The target was an isochorismatase family protein from Hyphomicrobiales.

Target sequence: MSLPTKLVVVMAFDLADNGELAPAFDAVQFDSEERALRSARDLSRKHHGVIAWSRDAEPNIGEYGPPTTIFQSGEIPDME

Starting antibody Fv, numbered sequentially along each chain: VH: QVQLKESGPGILQPSQTLSLTCSFSGFSLSELGMFLSWIRQPSGKGLEWLAHIYSSDTKYYNPSLKSRLKISKDTSNNQVFLKITSVDTADTATYYCVQYDGEYWGQGTSVTVSS VL: DIVLTQSPGSLAVSLGQRATISCRASESLFEHEVINLHWYQQKPGQPPKLLIYRADDRASGIPDRFSGSGSRTDFTLTINPVEADDVATYYCQQSVDDRYTFGAGTKLEIK

Backbone model:
């Protein structure tokens, strides 16, 4: 696979004992938005909050477009 | 409200190309992350996945059959197609159209490759 | 390809008893923090019907006497109590990397 033209990520969050949101695991990168969506939907059944997002990437010059949320469920922290 | 209906030739001869159509309603292939699959089952035998196609037109094929398979879609007409080239008697089966991760299956269409 | 080995090939269970069906995978089915193993029921003359999604999540409309469990490579479908309507063939299926494979099936009969 060549360098990706999109960065596609899924994150999940659970409530910690102190009531704050904590990551359930390290962010997971996907090859496609559709695979990320499929995984995020599954994760939403098991975690307090889930978000999937993507942004365009130009890895040769290190430039990235604005993030687009492609799935969101439950409660997530404020994200950039 | 989701409905899927397969159609095909019923019977064909070895070396021909099998063309299958899945016509569906109750959802759209324009929805991000939506996909449809083709799965077949020879009479009295197990299930074999053939291919699936995402709304993005990304396609995945069973590696053992990949050289003979072509999947495509017509989003505006709610149809997905499968072609299998160079059929032989081993391709005799019921062919199913399946929505997403198996939530809905069509009733299947029977295909016989006569020797 | 990931091979799924189901056992037993068939079993006969009395009404009201427990049926246990095993599925073993040749590789871990854990991918992207989910378990990619599903169970289907198929009655004669009908298409397969999804029972259990992602190892242990019952599909819509499936009664709680059907349950799934397992980890990475070893999975179990449990039917308890078995009812007459459960006469069918049961298949496991994996969905790792968008390349599906199925187990050979387990036939359940009432004795």
């Amino acid at each position: 696979m060549s360098l990706p033209t999109k960065l596609v990520v899924v994150m999940a969050f659970d409530l910690a004992d102190n009531g704050e949101l904590a990551p359930a695991f390290d962010a997971v990168q996907f090859d496609s938005e559709e695979r990320a969506l499929r995984s995020a939907r599954d994760l939403s059944r098991k975690h307090h909050g889930v978000i999937a997002w993507s942004r365009d990437a130009e890895p040769n010059i290190g430039e990235y477009g604005p993030p687009t949320t492609i799935f969101q469920s439950g409660e997530i922290p404020d994200m950039e | 409200q989701v409905q899927l209906k397969e159609s095909g030739p019923g019977i064909l001869q070895p070396s021909q190309t099998l063309s299958l159509t899945c016509s569906f309603s109750g959802f759209s292939l324009s929805e991000l992350g939506m996909f449809l699959s083709w799965i077949r089952q020879p009479s009295g035998k197990g299930l074999e996945w053939l291919a699936h196609i995402y709304s993005s037109d990304t396609k995945y094929y069973n590696p053992s059959l990949k050289s003979r398979l072509k999947i495509s879609k017509d989003t505006s007409n709610n149809q997905v197609f499968l072609k299998i080239t160079s059929v032989d008697t081993a391709d005799t089966a019921t062919y199913y159209c399946v929505q997403y991760d198996g939530e809905y299956w069509g009733q299947g269409t029977s295909v016989t490759v006569s020797s | 390809d990931i091979v799924l080995t189901q056992s037993p090939g068939s079993l006969a269970v009395s009404l009201g008893q427990r049926a246990t069906i095993s599925c073993r995978a040749s590789e871990s089915l854990f991918e992207h923090e989910v378990i990619n193993l599903h169970w289907y029921q198929q009655k004669p003359g009908q298409p397969p019907k999804l029972l259990i999604y992602r190892a242990d999540d019952r599909a819509s409309g499936i009664p709680d006497r059907f349950s799934g469990s397992g980890s990475r490579t070893d999975f179990t479908l449990t039917i308890n109590p078995v009812e007459a309507d459960d006469v069918a063939t049961y298949y496991c299926q994996q969905s790792v990397d968008d390349r599906y494979t199925f187990g050979a099936g387990t036939k359940l009969e009432i004795k």

All structures and outcomes here were computed from models of the binding interface, not measured.

Step 1 changed VH Glu31 to Asp and left predicted binding about the same. Neither side chain made steady contact with the target from this CDR-H1 position. The starting Fv remained the working design.

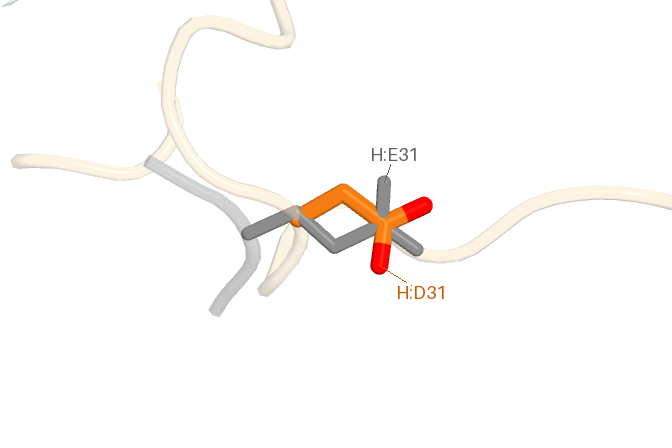
VH Glu31 to Asp, with no target residue near enough to draw; close-ups show old side chains gray, new ones orange and target residues blue. Here and below, any dashes link polar atoms that lie close in one sampled model; the text goes by what most predictions agree on, which may be fewer bonds.

Step 2 combined VH Gly33 to Leu, VH Tyr54 to Pro, VL Arg58 to Ser and VL Asp98 to Lys, for a large loss of predicted affinity. The variant could not be placed reliably and was dropped. Proline could not supply VH Tyr54's hydrogen bond to target Arg38, and lysine reversed a charge that had paired with target Arg35 and Arg38. Either may have contributed.

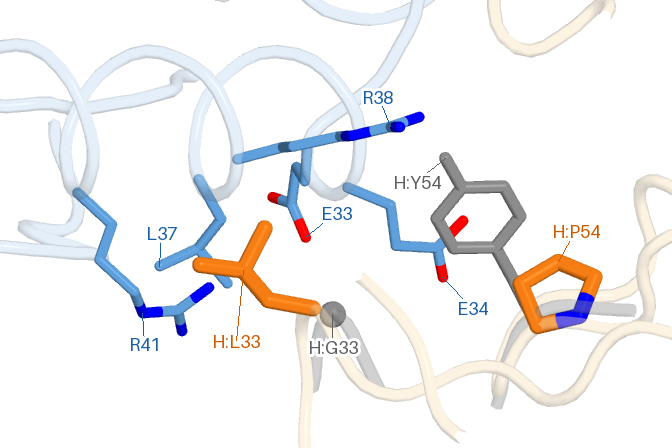
VH Gly33 to Leu and Tyr54 to Pro, overlaid on the earlier pose near target Glu34, Leu37, Arg38 and Arg41.

Step 3 changed VH Asp101 to Glu in CDR-H3, and modelled affinity seemed level with the working design. The longer acid kept the salt bridge to target Arg38 and also lay against it, but VL Asp97 lost its bridge to target Arg35. The edit was not kept.

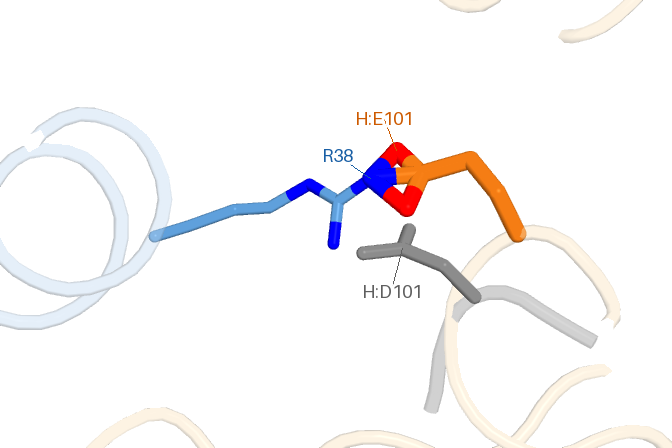
VH Asp101 to Glu beside target Arg38.

Following step 4, VH Tyr54 to Glu with VL Glu33 to Pro and VL Val34 to Ile, predicted binding was essentially unaltered. VH Glu54 formed a salt bridge with target Arg38 but sat near the like charge of target Glu34. In CDR-L1, proline extended contact from target Phe25 to Val28 and Leu43, while isoleucine stayed against Leu43. Gains and costs may have cancelled, and none was kept.

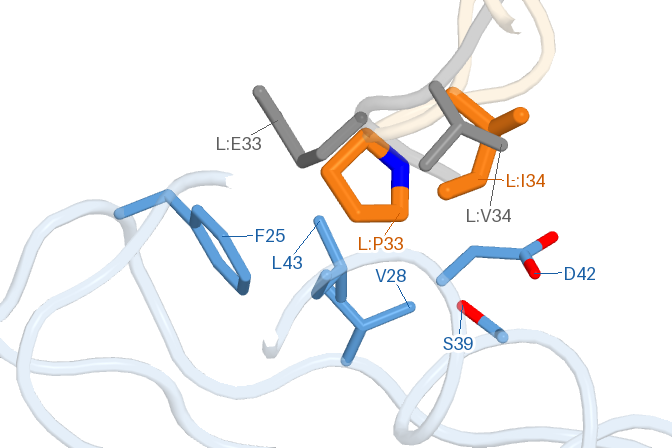
VL Glu33 to Pro and Val34 to Ile near target Phe25, Val28 and Leu43.

Step 5 changed VH Gly33 to Arg, VH Tyr60 to Glu and VL Glu33 to Thr, which the model suggested greatly hindered recognition. No dependable complex emerged, and the set was discarded. VH Tyr60 had hydrogen-bonded to target Arg35, and VL Glu33 had rested against target Phe25. Arginine at VH 33, near an arginine-rich target helix, was a plausible but unisolated liability.

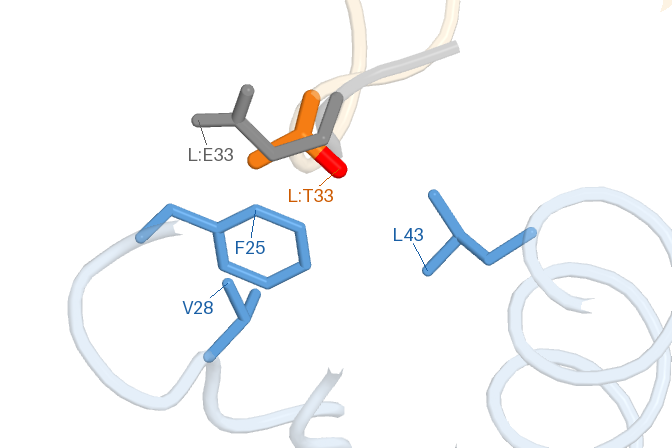
VL Glu33 to Thr near target Phe25, Val28 and Leu43.

Step 6, VH Ser56 to Tyr in CDR-H2, amounted to a downgrade in predicted binding. Serine had hydrogen-bonded to target Glu34; tyrosine leaned on that residue and bonded through backbone instead. VL Glu31 gained a salt bridge, but hydrogen bonds to target Arg35 and Arg41 disappeared, suggesting that the ring disturbed the wider fit. Serine stayed.

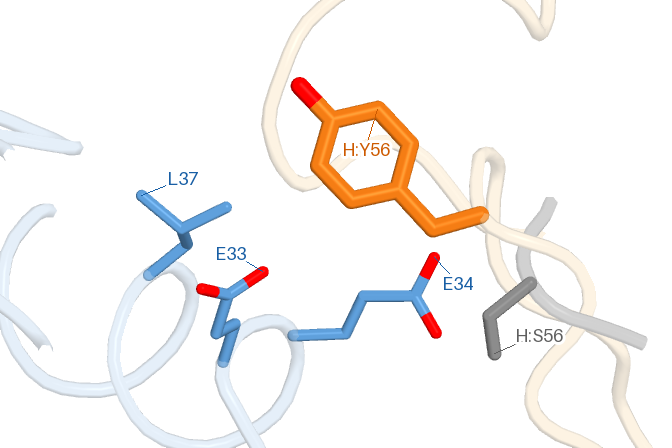
VH Ser56 to Tyr near target Glu33, Glu34 and Leu37.

Step 7 changed VL Arg54 to Tyr, VL Arg58 to Tyr and VL Asp98 to Trp, making the Fv bind far worse in prediction. Its position on the target became uncertain. Aromatic rings could not replace the salt bridges from VL Arg54 to target Asp42 or from VL Asp98 to target Arg35 and Arg38, though no single edit could be blamed. All were dropped.

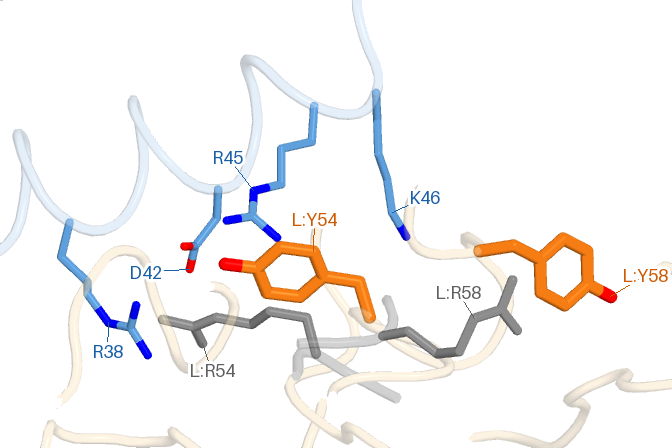
VL Arg54 to Tyr and Arg58 to Tyr near target Arg38, Asp42, Arg45 and Lys46.

Step 8 combined VH Gly33 to Asp, VH Tyr54 to Trp, VH Tyr100 to Leu and VL Asp57 to Glu, for a gain in predicted affinity. Where glycine had only grazed the target, aspartate settled against Leu37 and Arg38 and formed a salt bridge with Arg41. Tryptophan traded a hydrogen bond for broad contact with target Glu34, Arg35 and Arg38. Leucine left target Arg41 for Arg38, and the longer VL Glu57 reached target Lys46 as well as Arg45. Although CDR-L3 lost some polar contacts, all four edits entered the working design.

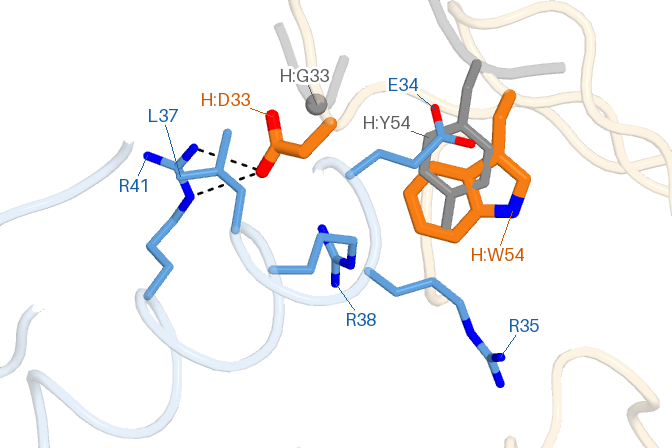
VH Tyr54 to Trp and Gly33 to Asp near target Glu34, Arg35, Leu37, Arg38 and Arg41.

Step 9 changed VH Asp33 to Phe, and modelled affinity appeared lower than the working design's. The ring touched target Leu37 and Arg41 but could not form the salt bridge, and VL Asp56 lost its bridge to target Lys46. Nonpolar contact seemed a poor substitute for charge, so aspartate stayed.

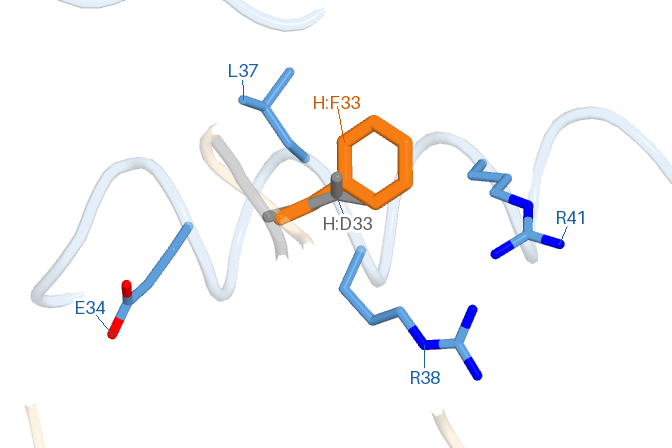
VH Asp33 to Phe near target Leu37, Arg38 and Arg41.

After step 10, VL Tyr53 to Lys, VL Asp56 to Phe and VL Asp98 to Tyr, predicted binding was little changed. Lysine gave up the framework tyrosine's hydrogen bonds to target Arg38 and Asp42 and approached the like charge of Arg45. Phenylalanine lost the bridge to target Lys46, and VL Tyr98 replaced a bridge to target Arg35 with simple contact. The contacts did not explain why these losses were tolerated. None was kept.

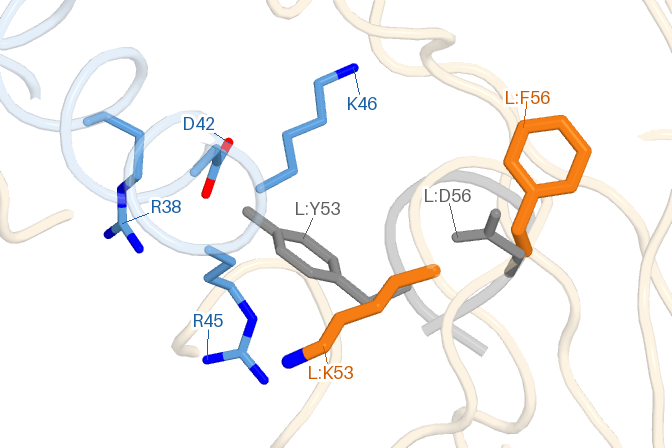
VL Tyr53 to Lys and Asp56 to Phe near target Arg38, Asp42, Arg45 and Lys46.

Step 11 changed VH Asp33 to Asn, which the model suggested severely hindered recognition. The amide still touched target Leu37 but lost the Arg38 contact and the Arg41 salt bridge, and new contacts elsewhere did not compensate. Since asparagine is nearly aspartate's shape, this pointed to the negative charge as what mattered. The edit was dropped.

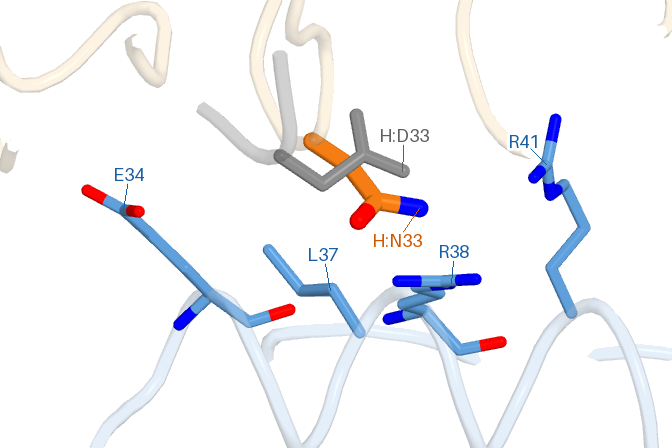
VH Asp33 to Asn near target Leu37, Arg38 and Arg41.

Step 12, VH Thr58 to Asn in CDR-H2, amounted to an upgrade in predicted binding. Threonine had only brushed target Glu34, whereas asparagine hydrogen-bonded to it, probably because its amide donor reached farther. With no other contact changing, that bond was the likely cause. The edit joined the working design.

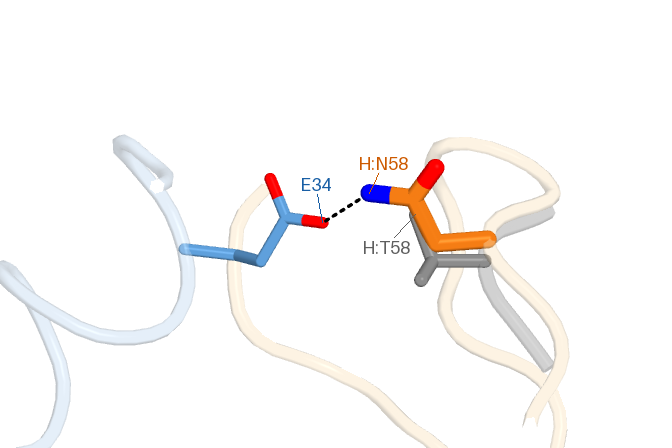
VH Thr58 to Asn beside target Glu34.

Step 13 changed VH Met34 to Asp, VH Phe35 to Asp and VL Tyr100 to Trp, and the Fv was predicted to bind about as before. VH Asp35 turned a marginal contact with target Arg38 into a salt bridge. VH Asp33 gained a backbone hydrogen bond to that arginine, but it and VH Leu100 stopped resting against it. The other two edited positions made no steady target contact before or after. The set was not kept.

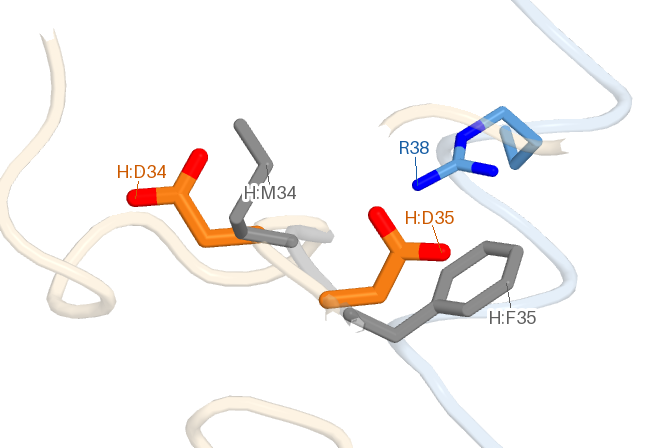
VH Phe35 to Asp and Met34 to Asp near target Arg38.

Step 14 combined VH Asp33 to Gly, VH Phe35 to Glu and VH Trp54 to Glu, for a steep loss of predicted affinity. Glycine surrendered the bridge to target Arg41, and VH Glu35 hardly engaged target Arg38. VH Glu54 bridged to Arg38 but crowded the like-charged target Glu34, which lost its bond from VH Asn58. Removing VH Asp33 had been costly alone and probably contributed here. All were discarded.

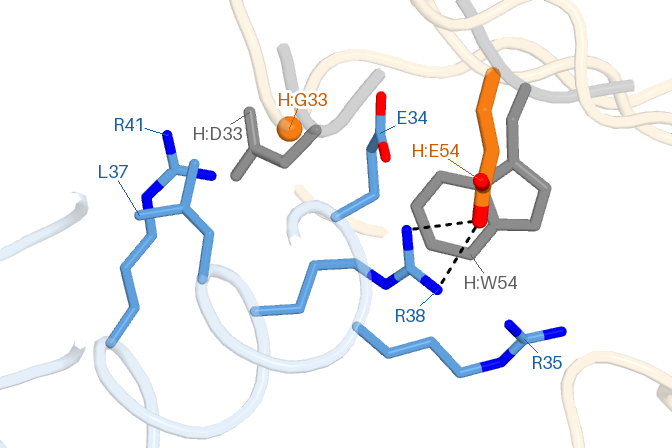
VH Asp33 to Gly and Trp54 to Glu near target Glu34, Arg35, Leu37, Arg38 and Arg41.

Step 15 changed VH Met34 to Asp, VH Phe35 to Asp and VL Glu31 to Asp, and modelled affinity appeared higher than the working design's. Contacts around target Arg38 shifted as in step 13, including the VH Asp35 salt bridge, and VH Asp101 now also lay against it. VL Asp31 had no steady target contact, but neighboring VL His32 gained a hydrogen bond to the backbone of target Gln29. The difference from step 13 lay in the VL edits, perhaps acting through loop shape, so the VH pair could not take sole credit. All three were carried forward.

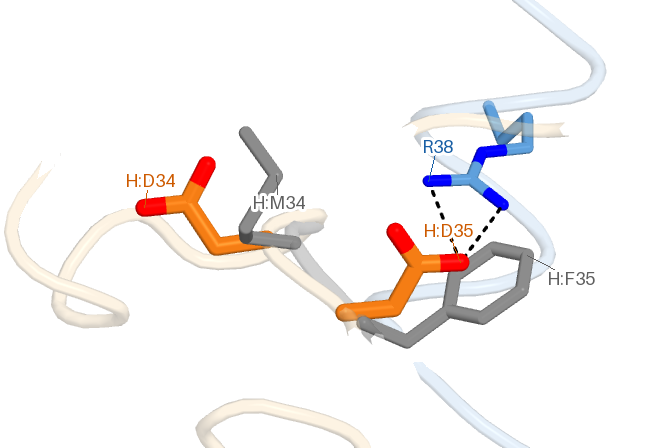
VH Phe35 to Asp and Met34 to Asp beside target Arg38.

Following step 16, VH Asp33 to Arg, VH Ser56 to Leu, VL His32 to Asn and VL Val34 to Ile, predicted binding was sharply reduced. No reliable arrangement was found. Arginine reversed the charge facing target Arg41, leucine lacked the hydroxyl for target Glu34, and asparagine replaced a ring that had touched target Val28 and Phe30. The charge reversal was the likeliest cause, though not isolated, and the set was dropped.

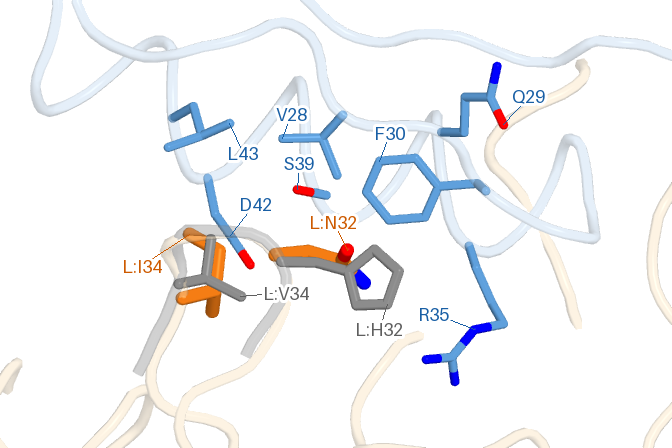
VL His32 to Asn and Val34 to Ile near target Val28, Gln29, Phe30 and Leu43.

The best design came from step 15, with predicted binding far better than the start's and a moderately confident interface. It carried VH Asp33, Asp34, Asp35, Trp54, Asn58 and Leu100, with VL Asp31 and Glu57.

Final sequence: VH: QVQLKESGPGILQPSQTLSLTCSFSGFSLSELDDDLSWIRQPSGKGLEWLAHIWSSDNKYYNPSLKSRLKISKDTSNNQVFLKITSVDTADTATYYCVQLDGEYWGQGTSVTVSS VL: DIVLTQSPGSLAVSLGQRATISCRASESLFDHEVINLHWYQQKPGQPPKLLIYRADERASGIPDRFSGSGSRTDFTLTINPVEADDVATYYCQQSVDDRYTFGAGTKLEIK

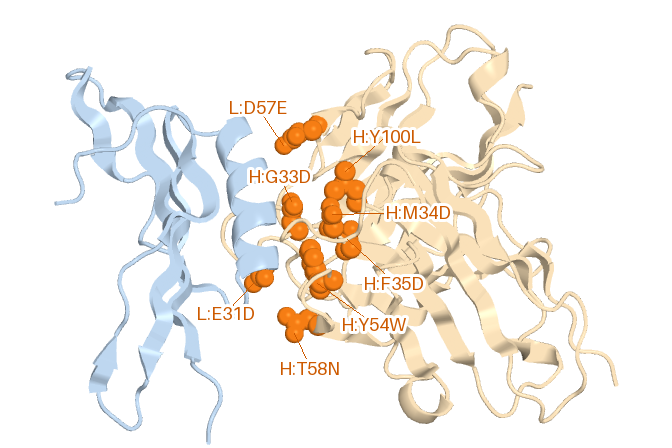
The final complex, with the target pale blue, the binder pale orange and side chains differing from the start as orange spheres.

The predictions favored acids facing the target's basic helix. The clearest case was VH Asp33 against target Arg41. VH Asp35 and Asp101 paired with target Arg38, VL Asp97 and Asp98 with target Arg35, and VL Glu57 with target Arg45, although not every bridge appeared essential. The helix's acids suited other partners: compact hydrogen-bond donors at VH 56 and 58 for target Glu34, and VL Arg54 and Tyr53 for target Asp42. VH Trp54 and Leu32 supplied aromatic and aliphatic contact along the helix, while VL residues 32 to 34 covered target Phe25, Val28, Phe30 and Leu43.

The predictions argued against neutralizing VH Asp33 or putting a bulky ring at VH 56. Less certainly, since these came only in combinations, they disfavored positive charge at VH 33 or VL 98.